The starting design was a nanobody of 123 residues, modelled against the strands and neighbouring loops of a Streptomyces protein from peptidase inhibitor family I36. Every structure and outcome here was computed, and none was confirmed by experiment.

Target sequence: MKPRLLALVGATVMAILPLTTAQPASAATRCPQNYACSWTSANFEGTRRLQNNSSGCNPFSGRSVSNQTGRLITIYRDESCYGDRIDIRTGHYSANTPWRFKSVAVWG

Starting nanobody: EVQLVESGGGVVQPGGSLRLSCAASGFTFSDYIMYWYRQAAGIERELIASIRSSGLAHYVDSVKGRFTISRDNSENTMYLQMNSLRAEDTGLYYCTAGKARGPYRPGRRDFYWGQGTLVTVSS

Predicted starting complex, target first:
Amino acid sequence: MKPRLLALVGATVMAILPLTTAQPASAATRCPQNYACSWTSANFEGTRRLQNNSSGCNPFSGRSVSNQTGRLITIYRDESCYGDRIDIRTGHYSANTPWRFKSVAVWG
Amino acid sequence: EVQLVESGGGVVQPGGSLRLSCAASGFTFSDYIMYWYRQAAGIERELIASIRSSGLAHYVDSVKGRFTISRDNSENTMYLQMNSLRAEDTGLYYCTAGKARGPYRPGRRDFYWGQGTLVTVSS
């Protein structure tokens, strides 16, 4: 009487790692028109957050970003639109920002 | 030592105009993007405008068309011309600077604030 369940450890590992298959890569990179989108991970992966195109400074964090607002946006390394910054023209994106951004200015 | 000194605030009626100045020292002014923020009582500071060293300016919707940001790199001074002022424009106005070029330096703050200049728009 020897438990044979230990021989199937390999199948258990696959079930843990790729639960992101419920969110297709193309859907994760989409950003609706009139929004800017951030993702928690590079390459438009992880949790997506939306920023509408109302002008102003807002919390907005991530490692990848897409600007579909119709406006210029600036992402900032620090909160409240301070510190290092990157301008992103409408229709443009960054798959891997050089740092994690924490805020966004949407310009009018 | 970095200094930013705002001036030109005052009391005006709705529809009036004011011109604010921001005198800067202690850094190479032309390397910096300059910003105007404002703060009404009980509210966090809000970004309202920016200007690059080239003179390229951007505004938030609430001031676009009424305010004009400008700079004179030879005088190390930034300006805000405020026209068609409204009661909701009342607040402390602050300038600040963000480096346009050069390496980010960990532990160094780019958030230098003066005491601000007060703008009161009242009927």

Residues are numbered sequentially along each chain, without an antibody numbering scheme. The binder's L47, S50, H58 and V60 gathered around target W107, while its Y59 and K64 hydrogen-bonded to the backbone of target G108. Binder D61 engaged target S55 and R71, and binder Y37 hydrogen-bonded to the backbone of target C81. Along one target strand, binder I33 rested on R85 and binder R52 formed a salt bridge with D87. Binder Y104 lay against target R77 and D84, with binder D110 also near D84, and the binder's F111 and W113 leaned on target Y82.

The first mutant, R108G, likely disfavored complex formation. Neither arginine nor glycine at this CDR3 position kept a steady contact with the target, so the contacts did not explain the loss. Glycine may have made the loop too flexible. The starting sequence remained the best design so far.

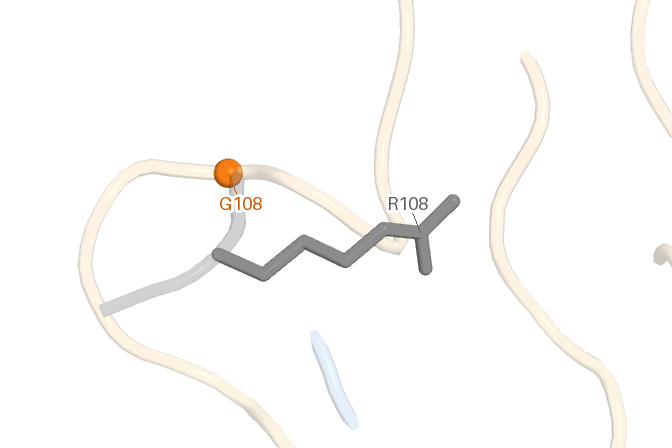
R108G, with the old binder laid onto the new pose, the old side chain in gray and the new in orange; target residues are blue in these close-ups, though none is near enough to appear here. Each close-up shows one of several predicted models, with close polar atoms joined by dashes; a bond that most other predictions lack is treated as absent in the text.

Following R52F, the binder was predicted to bind far less tightly. The swap removed the CDR2 salt bridge to target D87, and the complex no longer had a reliable pose. A phenyl ring offers a carboxylate neither a positive charge nor a conventional hydrogen bond.

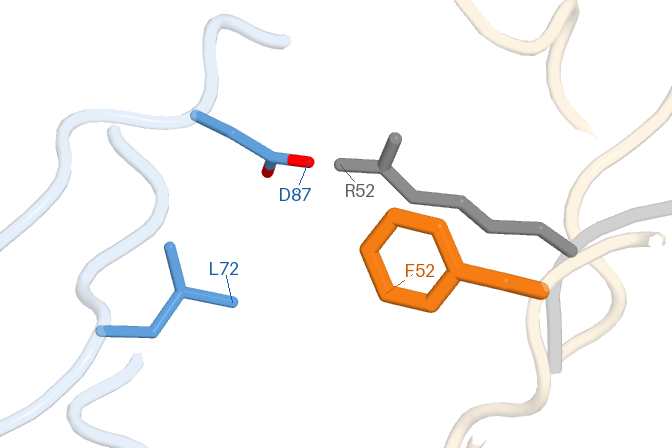
R52F with target L72 and D87.

R52W gave a large loss in predicted affinity. Tryptophan can donate a hydrogen bond, but that apparently could not replace arginine's charge pairing with target D87, and the binder's placement was again uncertain.

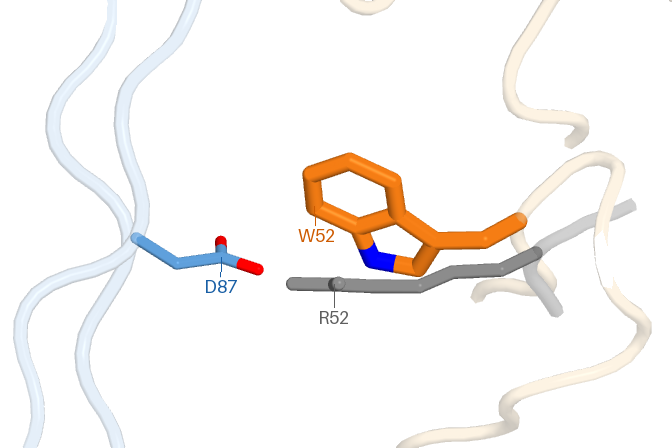
R52W with target D87.

G98L+F111D likely disfavored complex formation. In CDR3, G98 had made no lasting contact, while F111 had rested on target Y82. The mutant had no dependable pose. Trading an aromatic ring for a carboxylate may have spoiled the packing, or leucine may have crowded the loop, but the two effects could not be separated.

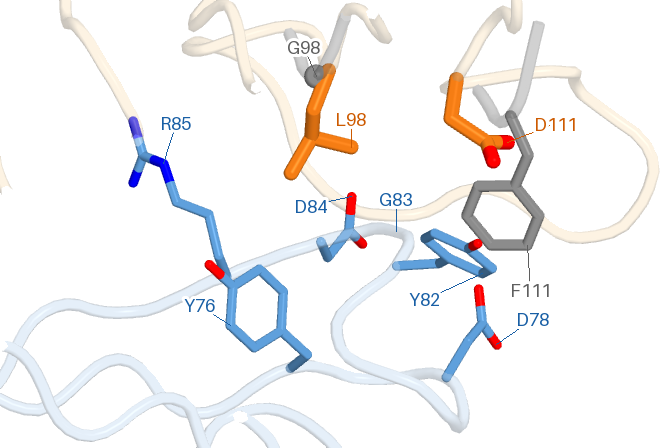
G98L+F111D laid onto the earlier design's pose, with target Y76, D78, Y82, G83, D84 and R85.

With R52Y+H58W, the binder was expected to hold the target much less tightly. The pair removed the salt bridge to target D87 and enlarged the side chain that had sat against target L72 and W107. No trustworthy pose emerged. Losing R52 could have been enough, so this said little about tryptophan at binder position 58.

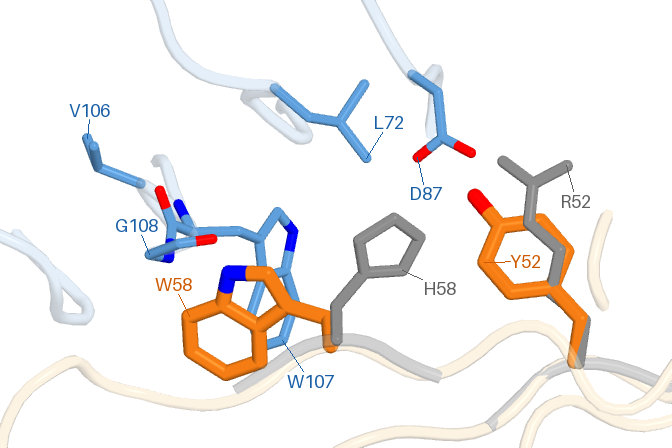
R52Y+H58W laid onto the earlier design's pose, with target L72, D87, V106, W107 and G108.

R52M brought a steep drop in predicted affinity and left the pose unresolved. Methionine is long and flexible like arginine but uncharged. That suggested the trouble with the aromatic swaps went beyond bulk, to the missing partner for target D87.

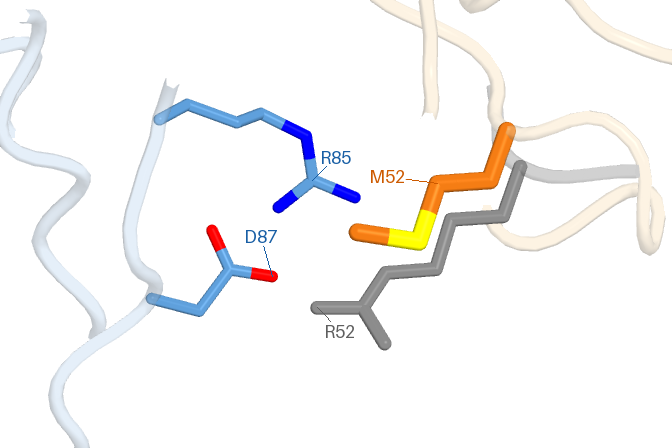
R52M with target R85 and D87.

R52L+Y104H likely weighed heavily against complex formation. Leucine could not pair with target D87, and histidine shrank the CDR3 ring that had lain against target R77 and D84. The binder could not be placed with confidence, and any effect of Y104H was obscured by the loss of R52.

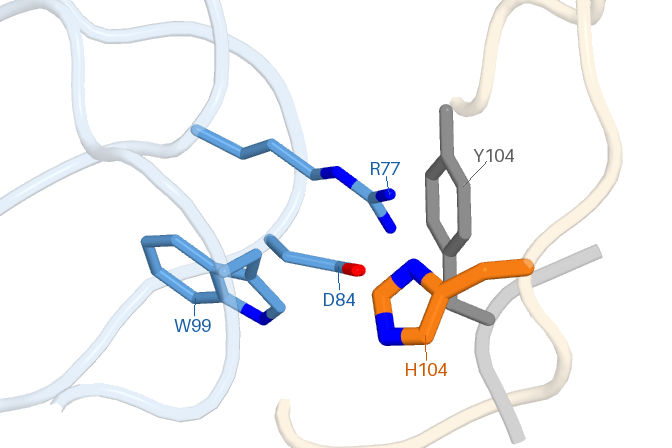
The Y104H swap, with the mutant laid onto the earlier design's pose, beside target R77, D84 and W99.

Following Y35W, the binder was predicted to bind less tightly. This CDR1 tyrosine had only grazed target Y76 and R85, yet replacing it made the pose uncertain. The larger ring may have fitted poorly, or the hydroxyl may have been missed.

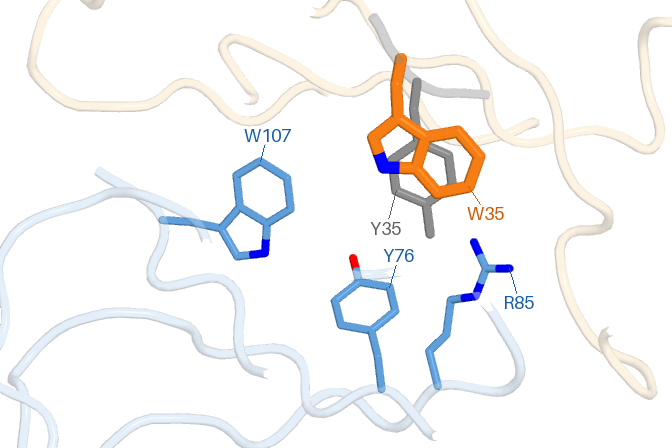
Y35W with target Y76, R85 and W107.

H58V lowered predicted affinity. Valine touched target L72 and W107 just as the CDR2 histidine had, so the contacts alone gave no explanation. A short, branched side chain perhaps covered that patch less well than a flat ring.

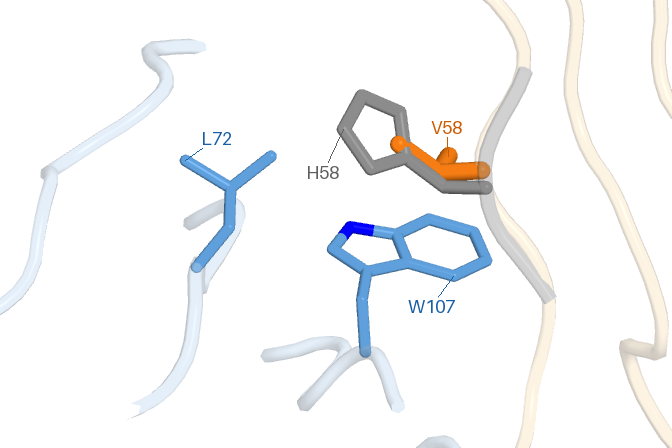
H58V with target L72 and W107.

Y59L likely disfavored complex formation by a wide margin. The CDR2 tyrosine had shared a backbone-to-backbone hydrogen bond with target G108, which leucine could in principle also make, yet the mutant had no reliable pose. The ring may have helped hold the binder's backbone in position. The starting sequence was still the best design so far.

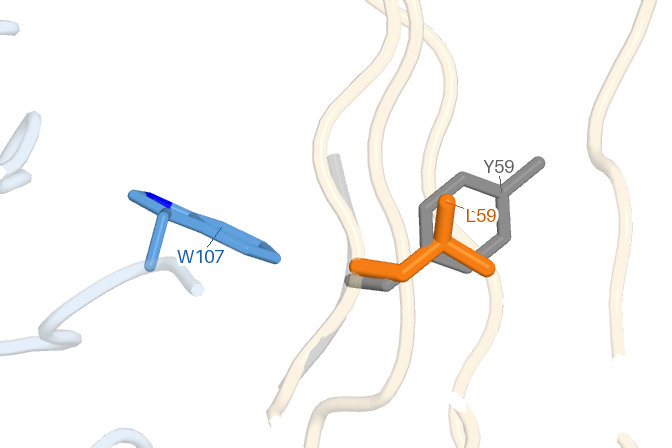
Y59L with target W107.

After K99P+F111Y, the binder was predicted to bind more tightly. In CDR3, K99 had only brushed target R85, whereas P99 hydrogen-bonded to it through the backbone. Y111 kept the aromatic contact with target Y82, and binder R52 now lay near the like charge of target R85. Proline may have stiffened the loop while removing a positive charge near R85, and tyrosine added a hydroxyl, but neither swap could be credited alone. Both were carried forward.

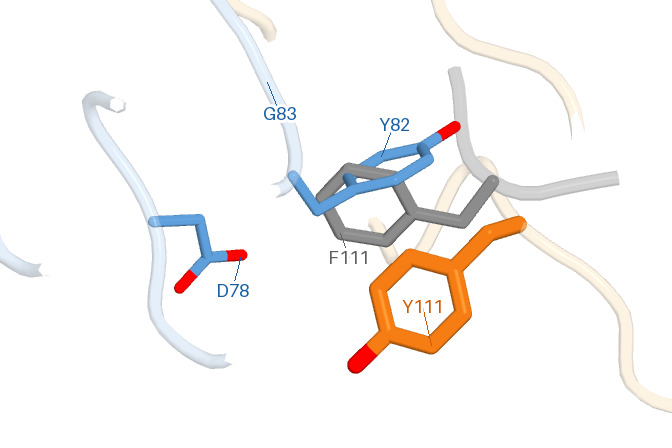
The F111Y swap with target D78, Y82 and G83.

D110R, added to that design, produced a gain in predicted affinity. The CDR3 aspartate had been resting on target Y82, in a loop bearing the acidic D78 and D84. Arginine instead formed a salt bridge with target D78, and binder Y111 gained a hydrogen bond to the same residue. A positive charge plausibly suited this acidic stretch better, and the mutant became the best design so far.

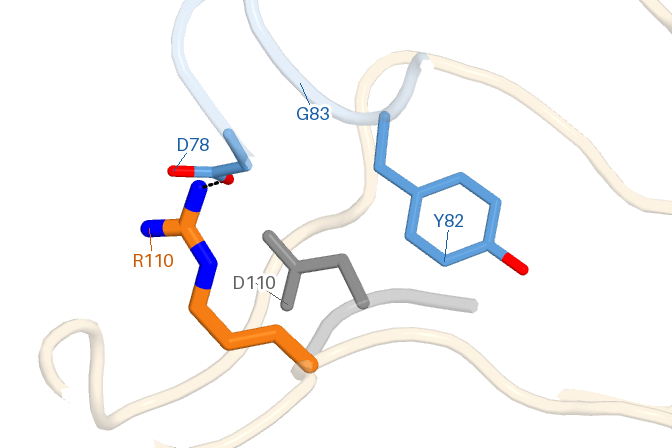
D110R with target D78, Y82 and G83.

I33D likely favored complex formation strongly. The CDR1 isoleucine had simply leaned on target R85, while aspartate formed a salt bridge with it. Binder R52 also gained a hydrogen bond to target T74 and packed against R85, and the backbone of binder A100 hydrogen-bonded to R85. The new negative charge may have eased repulsion between the two arginines, letting the whole cluster settle. This swap was kept too.

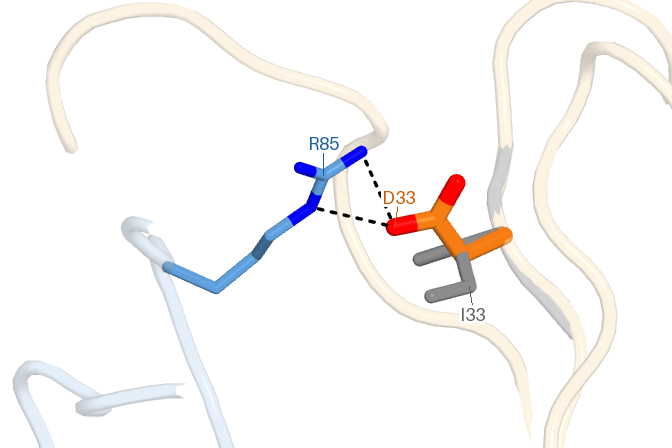
I33D with target R85.

Following S50G+R109I, the binder was expected to bind about as tightly as the best design so far. Glycine in CDR2 gave up most of serine's contact with target W107, while binder Y35 picked up contact with that ring, perhaps compensating. CDR3 position 109 had no steady target partner before or after. Neither swap was carried forward.

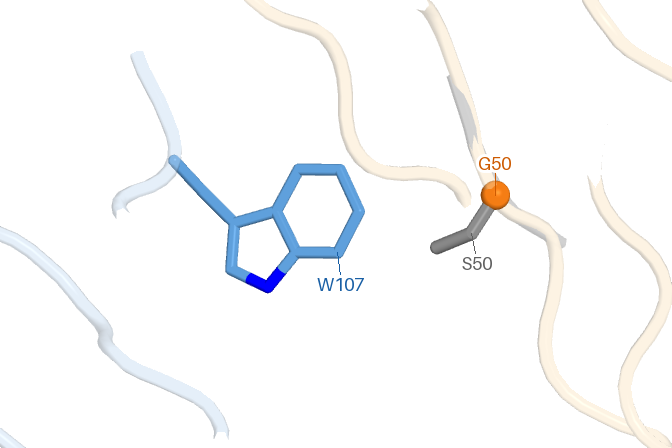
The S50G swap with target W107.

P99L left predicted affinity about level. By this stage the proline sat against target G83. Leucine made no lasting contact, and the backbone hydrogen bond from binder A100 to target R85 disappeared as well. Neither those contacts nor proline's rigidity seemed essential in this setting. The best design so far kept P99.

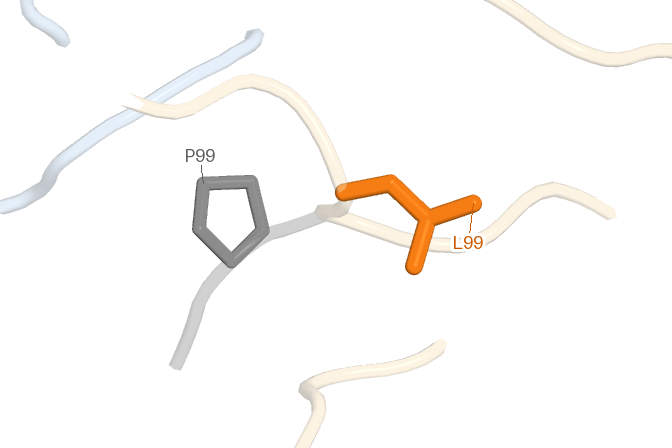
P99L, with the old binder laid onto the new pose and no target residue close enough to draw.

R52M+A100L likely disfavored complex formation. Methionine only skimmed target R85 and D87, losing the salt bridge to D87 and the hydrogen bond to target T74, while L100 lost alanine's backbone bond to R85. Other contacts shifted, including a new hydrogen bond from binder Y35 to R85. Unlike the earlier R52M mutant, this one retained a pose, possibly supported by the swaps adopted since. It was set aside.

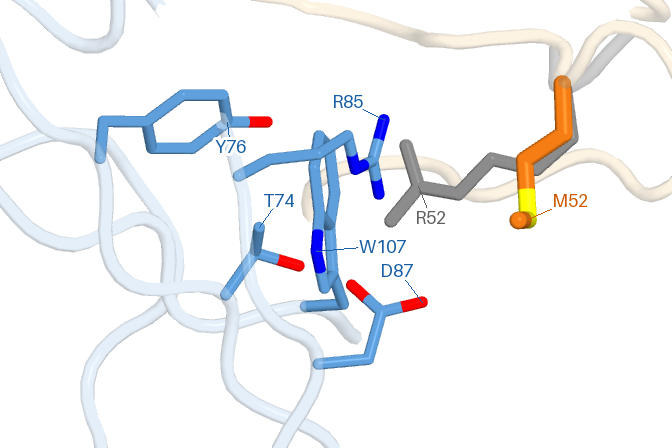
The R52M swap with target T74, Y76, R85, D87 and W107.

With S50G alone, the binder was predicted to bind about as tightly as the best design so far. Contact between position 50 and target W107 again faded. Elsewhere, binder R109 formed a salt bridge with target D78 but also approached the positive target R77. The serine side chain appeared dispensable, though removing it brought no clear benefit, and S50 stayed.

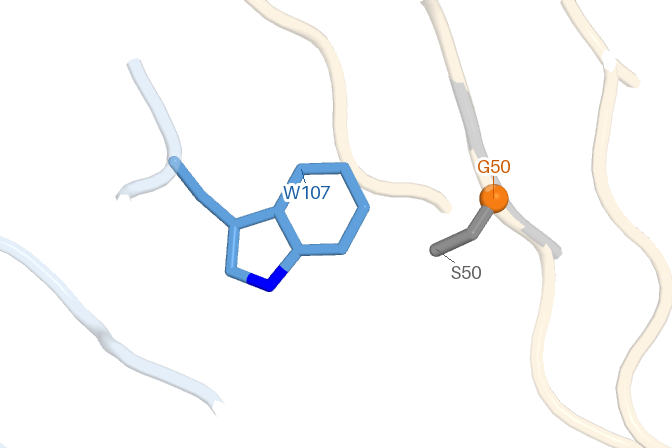
S50G with target W107.

Y35G caused a large loss in predicted affinity. In the best design so far, this tyrosine both packed against and hydrogen-bonded to target Y76. Glycine did neither, and binder P99 also lost its contact with target G83. Together with Y35W, this suggested a site suited to tyrosine's particular size and hydroxyl. The swap was dropped.

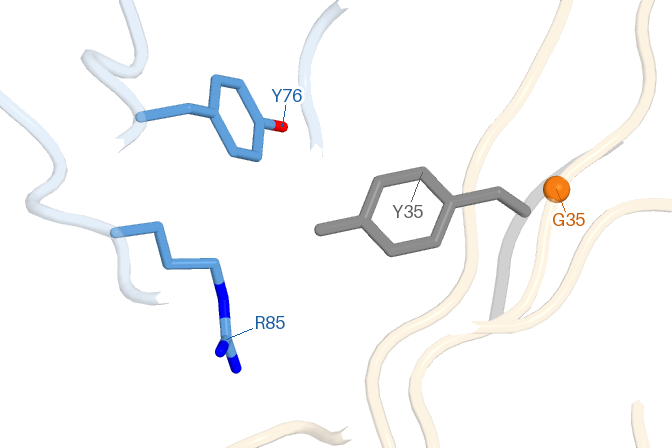
Y35G with target Y76 and R85.

The best design overall was I33D+K99P+D110R+F111Y. It was predicted to bind far better than the starting nanobody, with a confidently modelled interface.

Final sequence: EVQLVESGGGVVQPGGSLRLSCAASGFTFSDYDMYWYRQAAGIERELIASIRSSGLAHYVDSVKGRFTISRDNSENTMYLQMNSLRAEDTGLYYCTAGPARGPYRPGRRRYYWGQGTLVTVSS

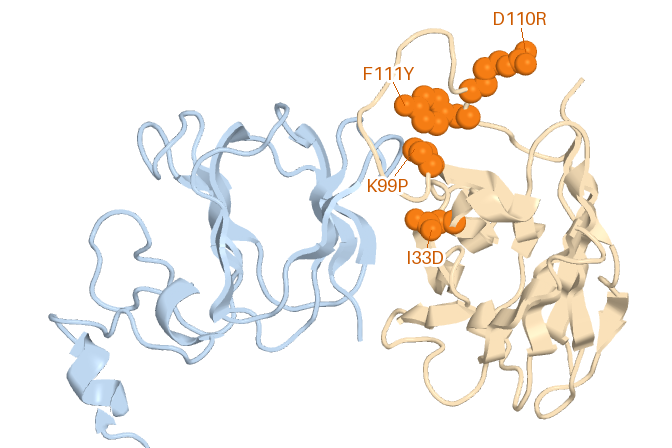
The whole final complex, with the target in pale blue, the binder in pale orange and the side chains of I33D+K99P+D110R+F111Y as orange spheres.

Taken together, the predictions favored a binder that matched this target's charges site by site: aspartate at 33 for target R85, arginine at 52 for target D87 and T74, and arginine at 110 for target D78. Around those pairs they favored rings, with tyrosine at 35 against target Y76, histidine over valine at 58 against target L72 and W107, and tyrosine at 59, where the backbone met target G108. Binder Y111 and W113 supplied aromatic contact with target Y82, although the benefit of F111Y was seen only alongside K99P. Framework residues Y37, L47, D61 and K64 also contacted the target in both the starting and final designs, but were never varied.

The predictions tolerated glycine at binder position 50, alone or with isoleucine at 109, and leucine in place of proline at 99. They argued against glycine at 108, leucine at 59, tryptophan or glycine at 35, and the G98L+F111D pair. Most consistently, they disfavored replacing R52 with an uncharged hydrophobic or aromatic side chain, which left target D87 without its positive partner.